Scientist: The target is a NIPSNAP protein from Bacillales, possibly one domain of it. Its site consists mostly of helices and loops, and the binder is an antibody Fv.

Target: MSKVFVEYAIKSTYRESFLIYMQQWQRREGRLELLEGTDQCGLFVEIWNGVTYEEYISLKQDRLHGSVSASHQAAWEDWIEGGLRKLHIWHFSQVTST

Starting design: VH: EVQLVQSGAEVKKPGESLKISCKGSGYTFSNEWIGWVRQMPGKGLEWMGIIFPLDGIARYSPSFQGQVTISADKSITTAYLQWSSLKASDTAMYYCAREDGDEGGGALALWGQGTLVTVSS VL: DIVMTQTPLSSPVTLGQPASISCRSSQSLVGYFGYTYVSWLQQRPGQPPRLLIYEASNRYSGVPDRFSGSGAGTDFTLKISRVEAEDVGVYYCMQNRESPITFGGGTKVEIK

Computed backbone of the complex, before any changes:
Amino acid sequence: MSKVFVEYAIKSTYRESFLIYMQQWQRREGRLELLEGTDQCGLFVEIWNGVTYEEYISLKQDRLHGSVSASHQAAWEDWIEGGLRKLHIWHFSQVTST
Amino acid sequence: EVQLVQSGAEVKKPGESLKISCKGSGYTFSNEWIGWVRQMPGKGLEWMGIIFPLDGIARYSPSFQGQVTISADKSITTAYLQWSSLKASDTAMYYCAREDGDEGGGALALWGQGTLVTVSS
Amino acid sequence: DIVMTQTPLSSPVTLGQPASISCRSSQSLVGYFGYTYVSWLQQRPGQPPRLLIYEASNRYSGVPDRFSGSGAGTDFTLKISRVEAEDVGVYYCMQNRESPITFGGGTKVEIK
């Protein structure tokens, strides 16, 4: 069981644009969960369930470069508070006793 | 019916300014990416750039950065492509094209009819 | 920039016979969420482009099932199982894996 977590803060002026974009992806990607901080409005976490390490490497490259690629990823540098350098991404594996 | 309707053909001289339009109807205009594509006479397709009308931020192909301005007015559901000073080499057909947020994988799914721009002395 | 190389330049075809168009990208088009970001467009004479296939193999709504797309990685194919008179035009592959969006040079399909 592997998950990818992506974390960033979204500028309030772009919140609506960001949410519309993410809703389009959520309709296509059943593995994606989007969460907002209960005590930190504008702080978001994406949880990607069942993502292999190879998929994570590709996702990481796309997210960090802010490419228009993958059709709906267009303004991440503008949307994220502090820009893409403030986007954090990790791959986690479930901890097992063996 | 979902449509992109572009402004009519233009005949201009070098050095003149121009702003052409692309009016979207039959969908939520602000929620869909709109791009501009050039087709020079007898040539293939060239992506110029794209805008998300809700935030109004345009993004350009490096070949067109600084050469044109892409904008949108969501109150009248219209996207624009404009030049401050036309050149003869700007003679081409110009298309607006929209992504389909429900289908199409970010491809340019819906196209306007095109605007022919002719620049000659 | 990703280069899209398209062959053949021209494909004269007898009505009712198949046509096949190839497109090669200079790098992998597998990207965001594991999708393959290649599309096929049709431009009939005097008309704007029309989306036929997206994500290598998915037909866009309203496209006849005689059009099919295939391929993975860097090599892609558009097939028309039985060419009809209305299929005359220029076909382009397009990538939207990364900016700038780029197109193949086009393949003219015509009836011989």

Colleague: All structures and binding effects here come from computation rather than measurement. Numbering is sequential along each chain, and residues without VH or VL are the target's. Each mutant builds on the incumbent, the best design so far.

Scientist: Does changing VH glycine 101 to proline, VH glycine 106 to alanine and VL phenylalanine 33 to tyrosine give the target a stronger partner?

Colleague: No, a far weaker one is predicted. VL Phe33 originally rests against Trp25, Glu29, Trp48 and Leu59, while both glycines only graze the target. The mutant cannot be placed reliably, so contacts cannot identify the cause.

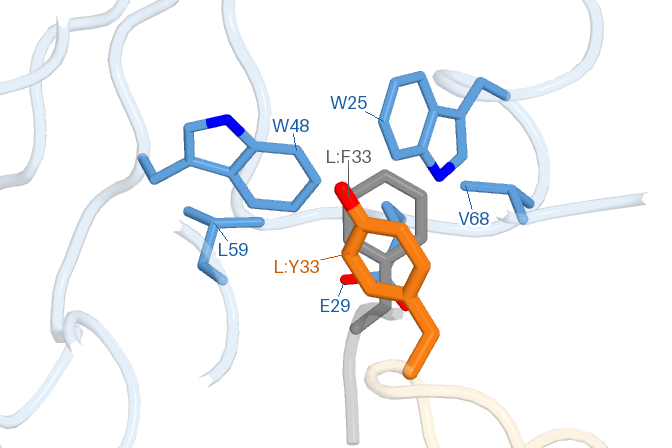
VL phenylalanine 33 (old, gray) to tyrosine (new, orange), with target Trp25, Glu29, Trp48 and Leu59 in blue. Throughout, dashed lines are the polar contacts of just the one model drawn; the text goes by what most predictions agree on, which may be fewer bonds.

Scientist: Would VH arginine 59 to tryptophan, VL tyrosine 32 to leucine and VL serine 99 to valine hurt the binder's grip?

Colleague: Yes, predicted binding weakens. VH Trp59 loses arginine's salt bridge with Asp78, and VL Leu32 loses tyrosine's packing and hydrogen bond with Arg63. New contacts, including VL Val99 against Ala70, apparently do not compensate.

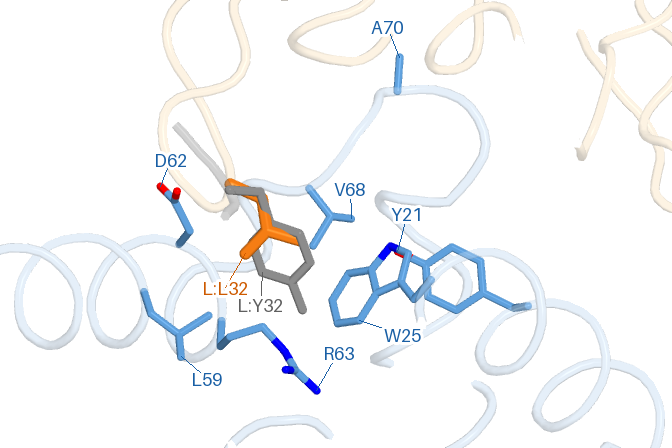
VL tyrosine 32 to leucine, with target Trp25, Leu59, Asp62 and Arg63.

Scientist: What do VH asparagine 31 to histidine, VH leucine 54 to phenylalanine and VH glycine 101 to leucine do to the complex's strength?

Colleague: Nothing notable is predicted, so the starting design stays. VH Phe54 adds contact with Ile20 and VH Leu101 lies against Gln24 and Trp25, but VH position 31 loses its backbone hydrogen bond to Gln24. Gains and losses may cancel.

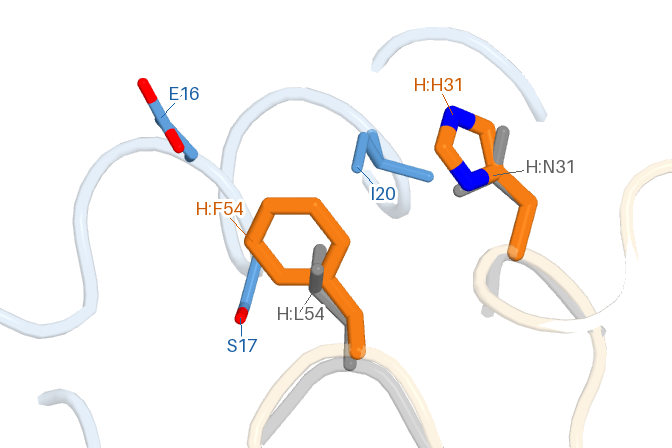
VH leucine 54 to phenylalanine and VH asparagine 31 to histidine, with target Glu16, Ser17 and Ile20.

Scientist: Does VL glutamate 98 to lysine make a stronger partner than the incumbent?

Colleague: Yes, a stronger one is predicted, and it becomes the incumbent. The glutamate only brushes Ser67, and the lysine Ala70 and Gln73. Elsewhere, hydrogen bonds form from VH Asp55 to Ser17 and from VL Tyr37 to the Val68 backbone. Positive charge may suit the neighbourhood of Asp62, though direct contacts explain little.

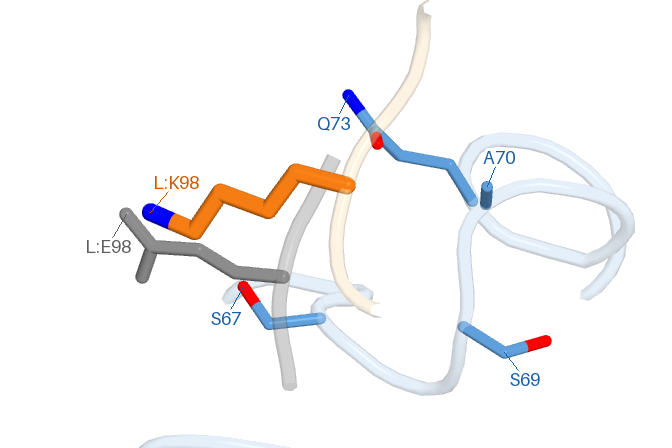
VL glutamate 98 to lysine, with target Ser67, Ala70 and Gln73.

Scientist: Would VH leucine 54 to glycine with VH glutamate 99 to aspartate loosen the grip?

Colleague: No, the predicted grip improves, and both are kept. VH Gly54 gives up leucine's packing against Glu16 and Ser17, and the shorter VH Asp99 hydrogen-bonds to Gln73 instead of Ser71. The binder resettles, moving VH Trp33 from Ser71 and His72 onto Ser17, Ile20 and Tyr21. That more hydrophobic surface may suit its large ring.

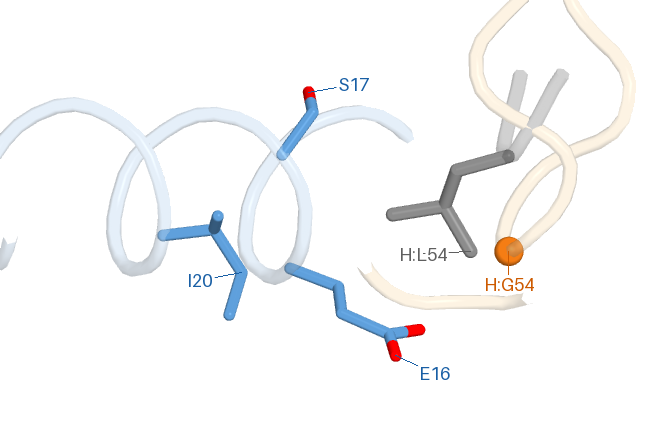
VH leucine 54 to glycine, with target Glu16, Ser17 and Ile20.

Scientist: How do VH isoleucine 57 to phenylalanine, VH aspartate 102 to tyrosine and VL tyrosine 35 to valine affect the complex?

Colleague: They are predicted to weaken it greatly. VH Phe57 reaches beyond Tyr14 to Ala75, Asp78 and Trp79, but VH Tyr102 loses the salt bridge with Arg27, and VL Val35 leaves Trp25 and Glu29. VH Trp33 also comes off Ile20 and Tyr21. No single replacement can be blamed.

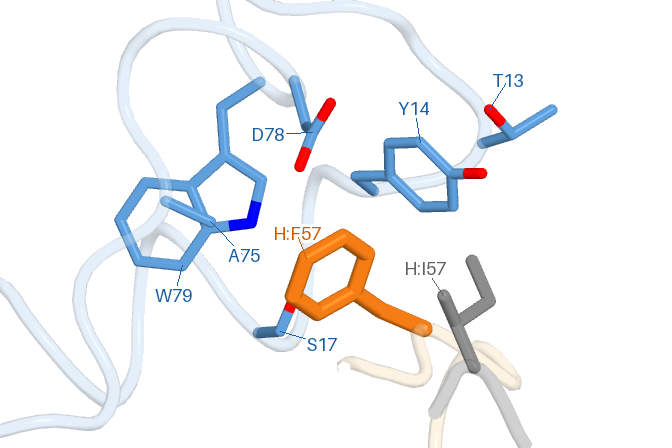
VH isoleucine 57 to phenylalanine, with target Tyr14, Ala75, Asp78 and Trp79.

Scientist: Do VH isoleucine 57 to leucine, VH aspartate 102 to glutamate and VL valine 30 to glutamate make a stronger partner?

Colleague: Yes, by prediction, and this mutant becomes the incumbent. VH Leu57 keeps Tyr14 and adds Asp78, while VH Asp55 and VH Arg59 gain hydrogen bonds to Ser17 and the Ala74 backbone. These gains may outweigh losing the VH Asp102 salt bridge to Arg27 and the VL Tyr35 hydrogen bond to Glu29. VL position 30 makes no lasting contact either way.

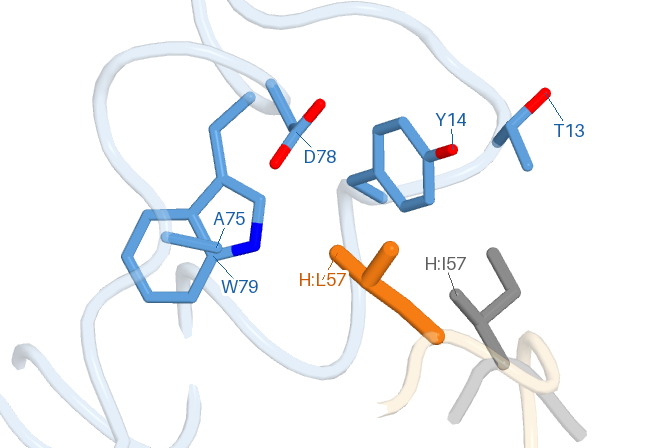
VH isoleucine 57 to leucine, with target Tyr14 and Asp78.

Scientist: Would VH tryptophan 33 to phenylalanine with VL serine 99 to isoleucine hurt binding?

Colleague: Yes, predicted binding falls sharply. The binder shifts, and the smaller ring sits on Ser71 and His72 instead of Ser17, Ile20, Tyr21 and Gln73. VL Ile99 meets Ala70 but loses His72 and a backbone hydrogen bond to Ser71. VH Trp47 and VH Ile50 also leave His72, suggesting a poorer fit to both helix and loop.

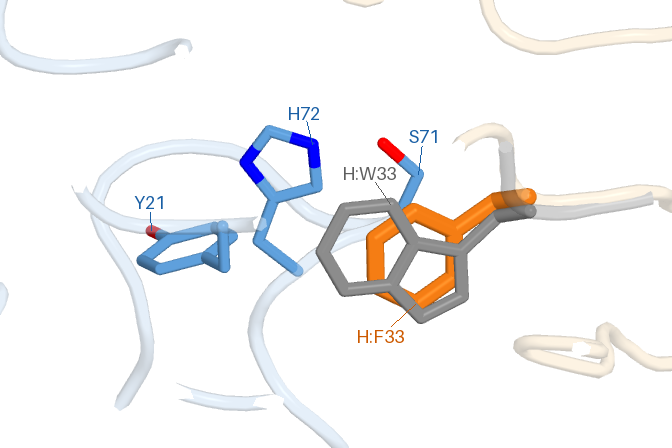
VH tryptophan 33 to phenylalanine, with target Tyr21, Ser71 and His72.

Scientist: What do VH tryptophan 33 to serine and VL tyrosine 35 to tryptophan do to the complex?

Colleague: They weaken the modelled complex severely, leaving no dependable arrangement. Serine probably cannot cover Ile20 and Tyr21 as tryptophan does, and a bulkier ring may crowd Arg28 and Glu29, where VL Tyr35 sits.

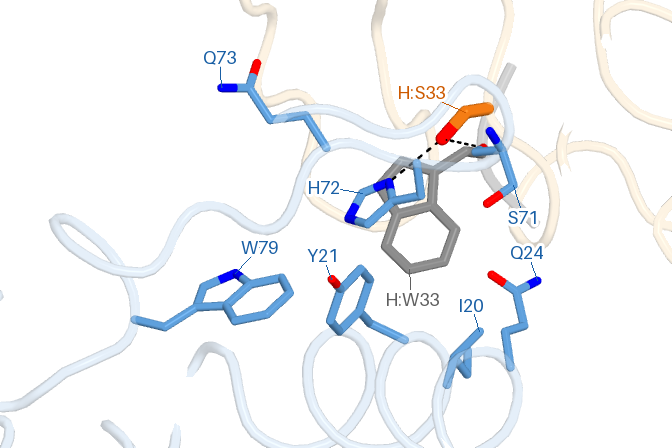
VH tryptophan 33 to serine, with target Ile20, Tyr21 and Gln73.

Scientist: Does VL phenylalanine 33 to glutamate give the target a stronger partner?

Colleague: No, a much weaker one is expected. The ring lies against Glu29, Arg31, Trp48 and Val51, whereas glutamate only skims Glu29 and the binder shifts. The likely costs are lost hydrophobic packing and repulsion between two acids.

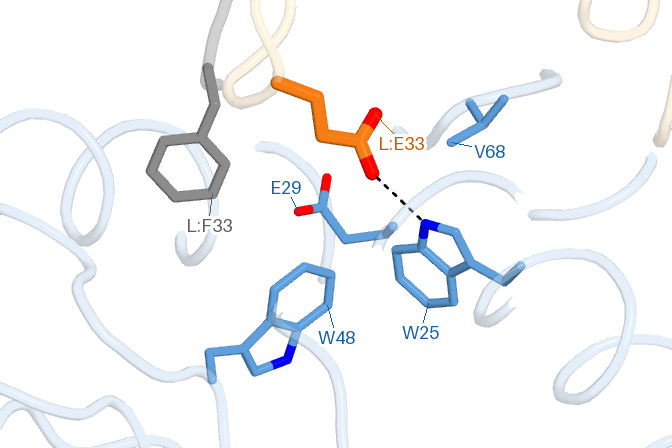
VL phenylalanine 33 to glutamate, with target Trp25, Glu29 and Trp48.

Scientist: Would VL arginine 97 to glycine hurt the grip?

Colleague: Yes, predicted binding is far weaker. The backbone hydrogen bond with Ala70 survives, but the salt bridge with Asp62 disappears, as does some VH packing around His72. That charge pair appears to be an anchor, though glycine's flexibility may also unsettle the loop.

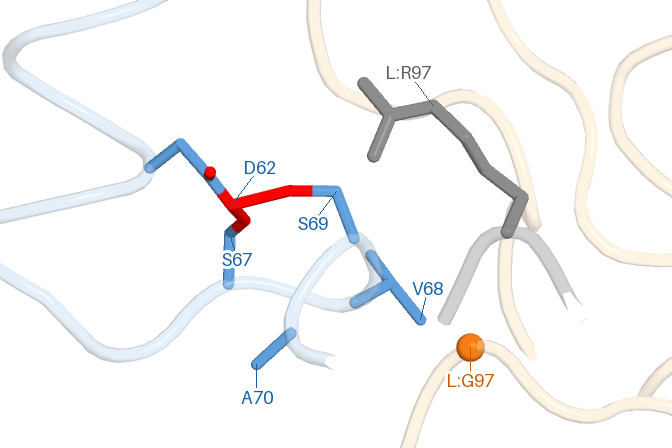
VL arginine 97 to glycine, with target Asp62 and Ala70.

Scientist: How do VH glycine 105 to isoleucine, VL tyrosine 32 to tryptophan and VL isoleucine 101 to methionine change the complex's strength?

Colleague: They are predicted to lower it. VH Ile105 gains packing against Gln24, Trp25 and Arg28, and VL Met101 stays on His72, but VL Trp32 lacks the hydrogen bonds to Glu29 and Asp62. Extra bulk seems not to make up for those polar contacts.

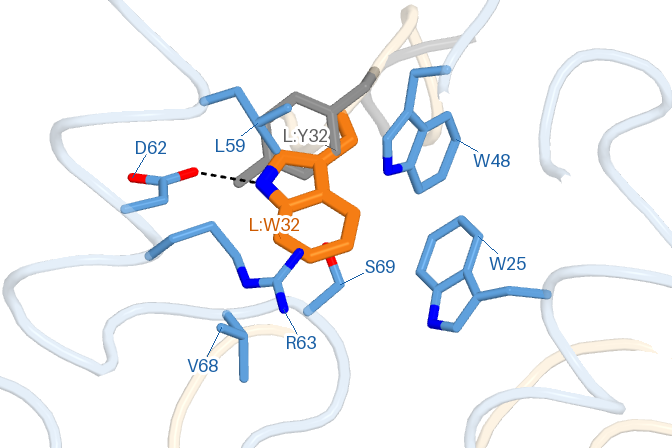
VL tyrosine 32 to tryptophan, with target Trp25, Leu59, Asp62 and Arg63.

Scientist: Do VH phenylalanine 52 to leucine, VL glycine 31 to glutamate and VL phenylalanine 33 to histidine make a stronger partner?

Colleague: No, a far weaker one is predicted, with no trustworthy placement. The replacements remove one phenyl ring from Glu16, Ser17 and Ile20 and another from Trp48 and Val51, while adding an acid near Glu29. Any could contribute.

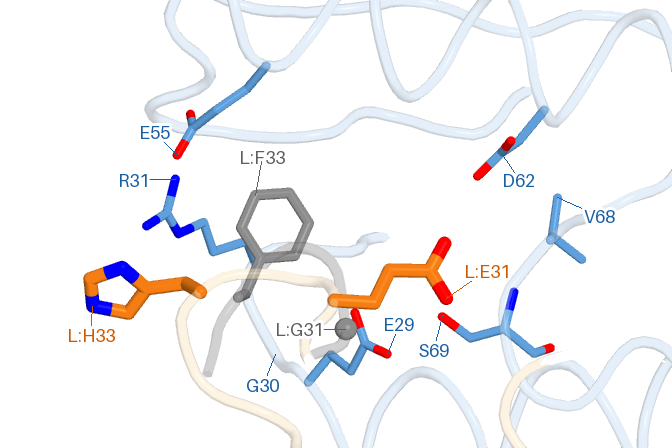
VL phenylalanine 33 to histidine and VL glycine 31 to glutamate, with target Glu29, Arg31 and Ser69.

Scientist: Would VL tyrosine 35 to arginine, VL lysine 98 to phenylalanine and VL serine 99 to leucine loosen the grip?

Colleague: Yes, computed binding drops steeply. VL Arg35 trades packing against Arg28 and Glu29 for a salt bridge with Glu29. However, VL Lys98 pairs with Asp62 in this incumbent, which phenylalanine cannot do, and VL Leu99 loses the backbone hydrogen bond to Ser71. The losses seem to dominate.

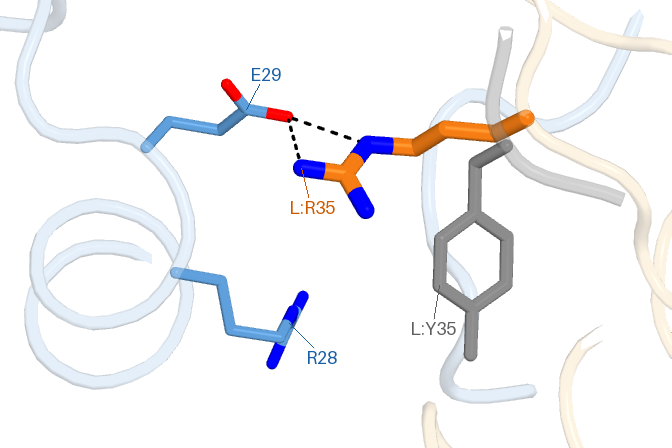
VL tyrosine 35 to arginine, with target Arg28 and Glu29.

Scientist: What do VH aspartate 55 to asparagine, VH arginine 59 to lysine and VL asparagine 96 to serine do to the complex?

Colleague: They are predicted to weaken it greatly, and its geometry is uncertain. In the incumbent, VH Asp55 hydrogen-bonds to Ser17, VL Asn96 meets Ala70 and His72, and VH Arg59 bonds to the backbones of Ser71, His72 and Ala74. Lysine may not reproduce that network, but the cause is unresolved.

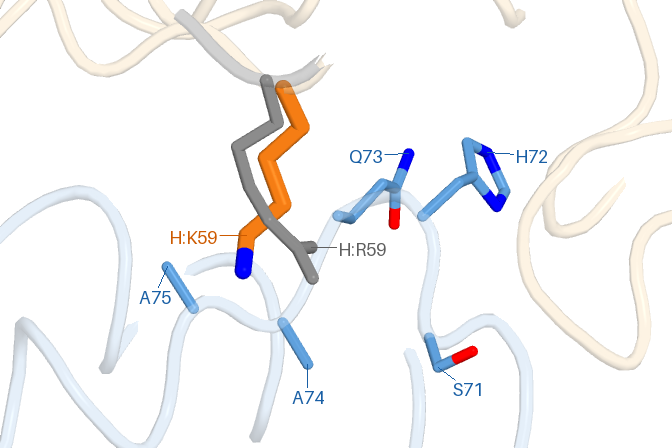
VH arginine 59 to lysine, with target Ser71, His72 and Ala74.

Scientist: Which design is best overall?

Colleague: The one combining VH leucine 54 to glycine, isoleucine 57 to leucine, glutamate 99 to aspartate and aspartate 102 to glutamate with VL valine 30 to glutamate and glutamate 98 to lysine. It is predicted to bind far better than the starting design, with a confidently modelled interface.

Final design: VH: EVQLVQSGAEVKKPGESLKISCKGSGYTFSNEWIGWVRQMPGKGLEWMGIIFPGDGLARYSPSFQGQVTISADKSITTAYLQWSSLKASDTAMYYCARDDGEEGGGALALWGQGTLVTVSS VL: DIVMTQTPLSSPVTLGQPASISCRSSQSLEGYFGYTYVSWLQQRPGQPPRLLIYEASNRYSGVPDRFSGSGAGTDFTLKISRVEAEDVGVYYCMQNRKSPITFGGGTKVEIK

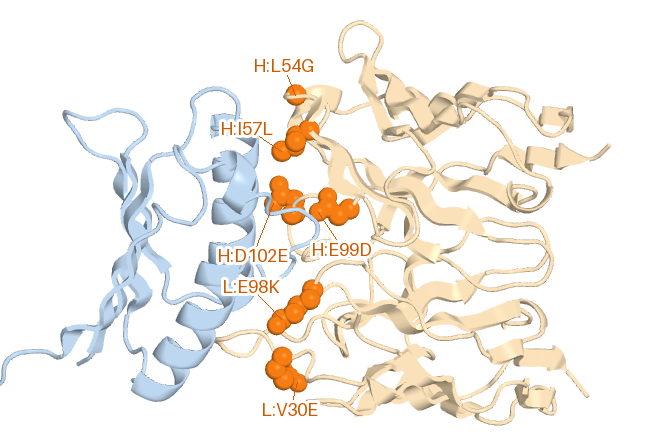
The final complex, with the target pale blue, the binder pale orange and side chains that differ from the start as orange spheres.

Scientist: What does this target want from a binder?

Colleague: The predictions favor aromatic packing on two patches: VH Trp33 and VH Phe52 around Ser17 and Ile20, and VL Tyr32, Phe33 and Tyr35 around the target's Glu29. They also favor positive side chains at VL 97 and 98 facing Asp62. The target's His72 loop is held by hydrophobic VH Trp47, VH Ile50 and VL Ile101, with hydrogen bonds from VH Arg59, VH Asp99, VL Asn96 and VL Ser99.

The evidence is clearest for VL 33, 97 and 98, each changed alone; glycine at VH 54 and leucine at VH 57 are favored only as parts of combinations. The predictions argue against an acid at VL 33, removing the arginine at VL 97, probably shrinking VH Trp33, and adding bulk at the expense of existing polar contacts.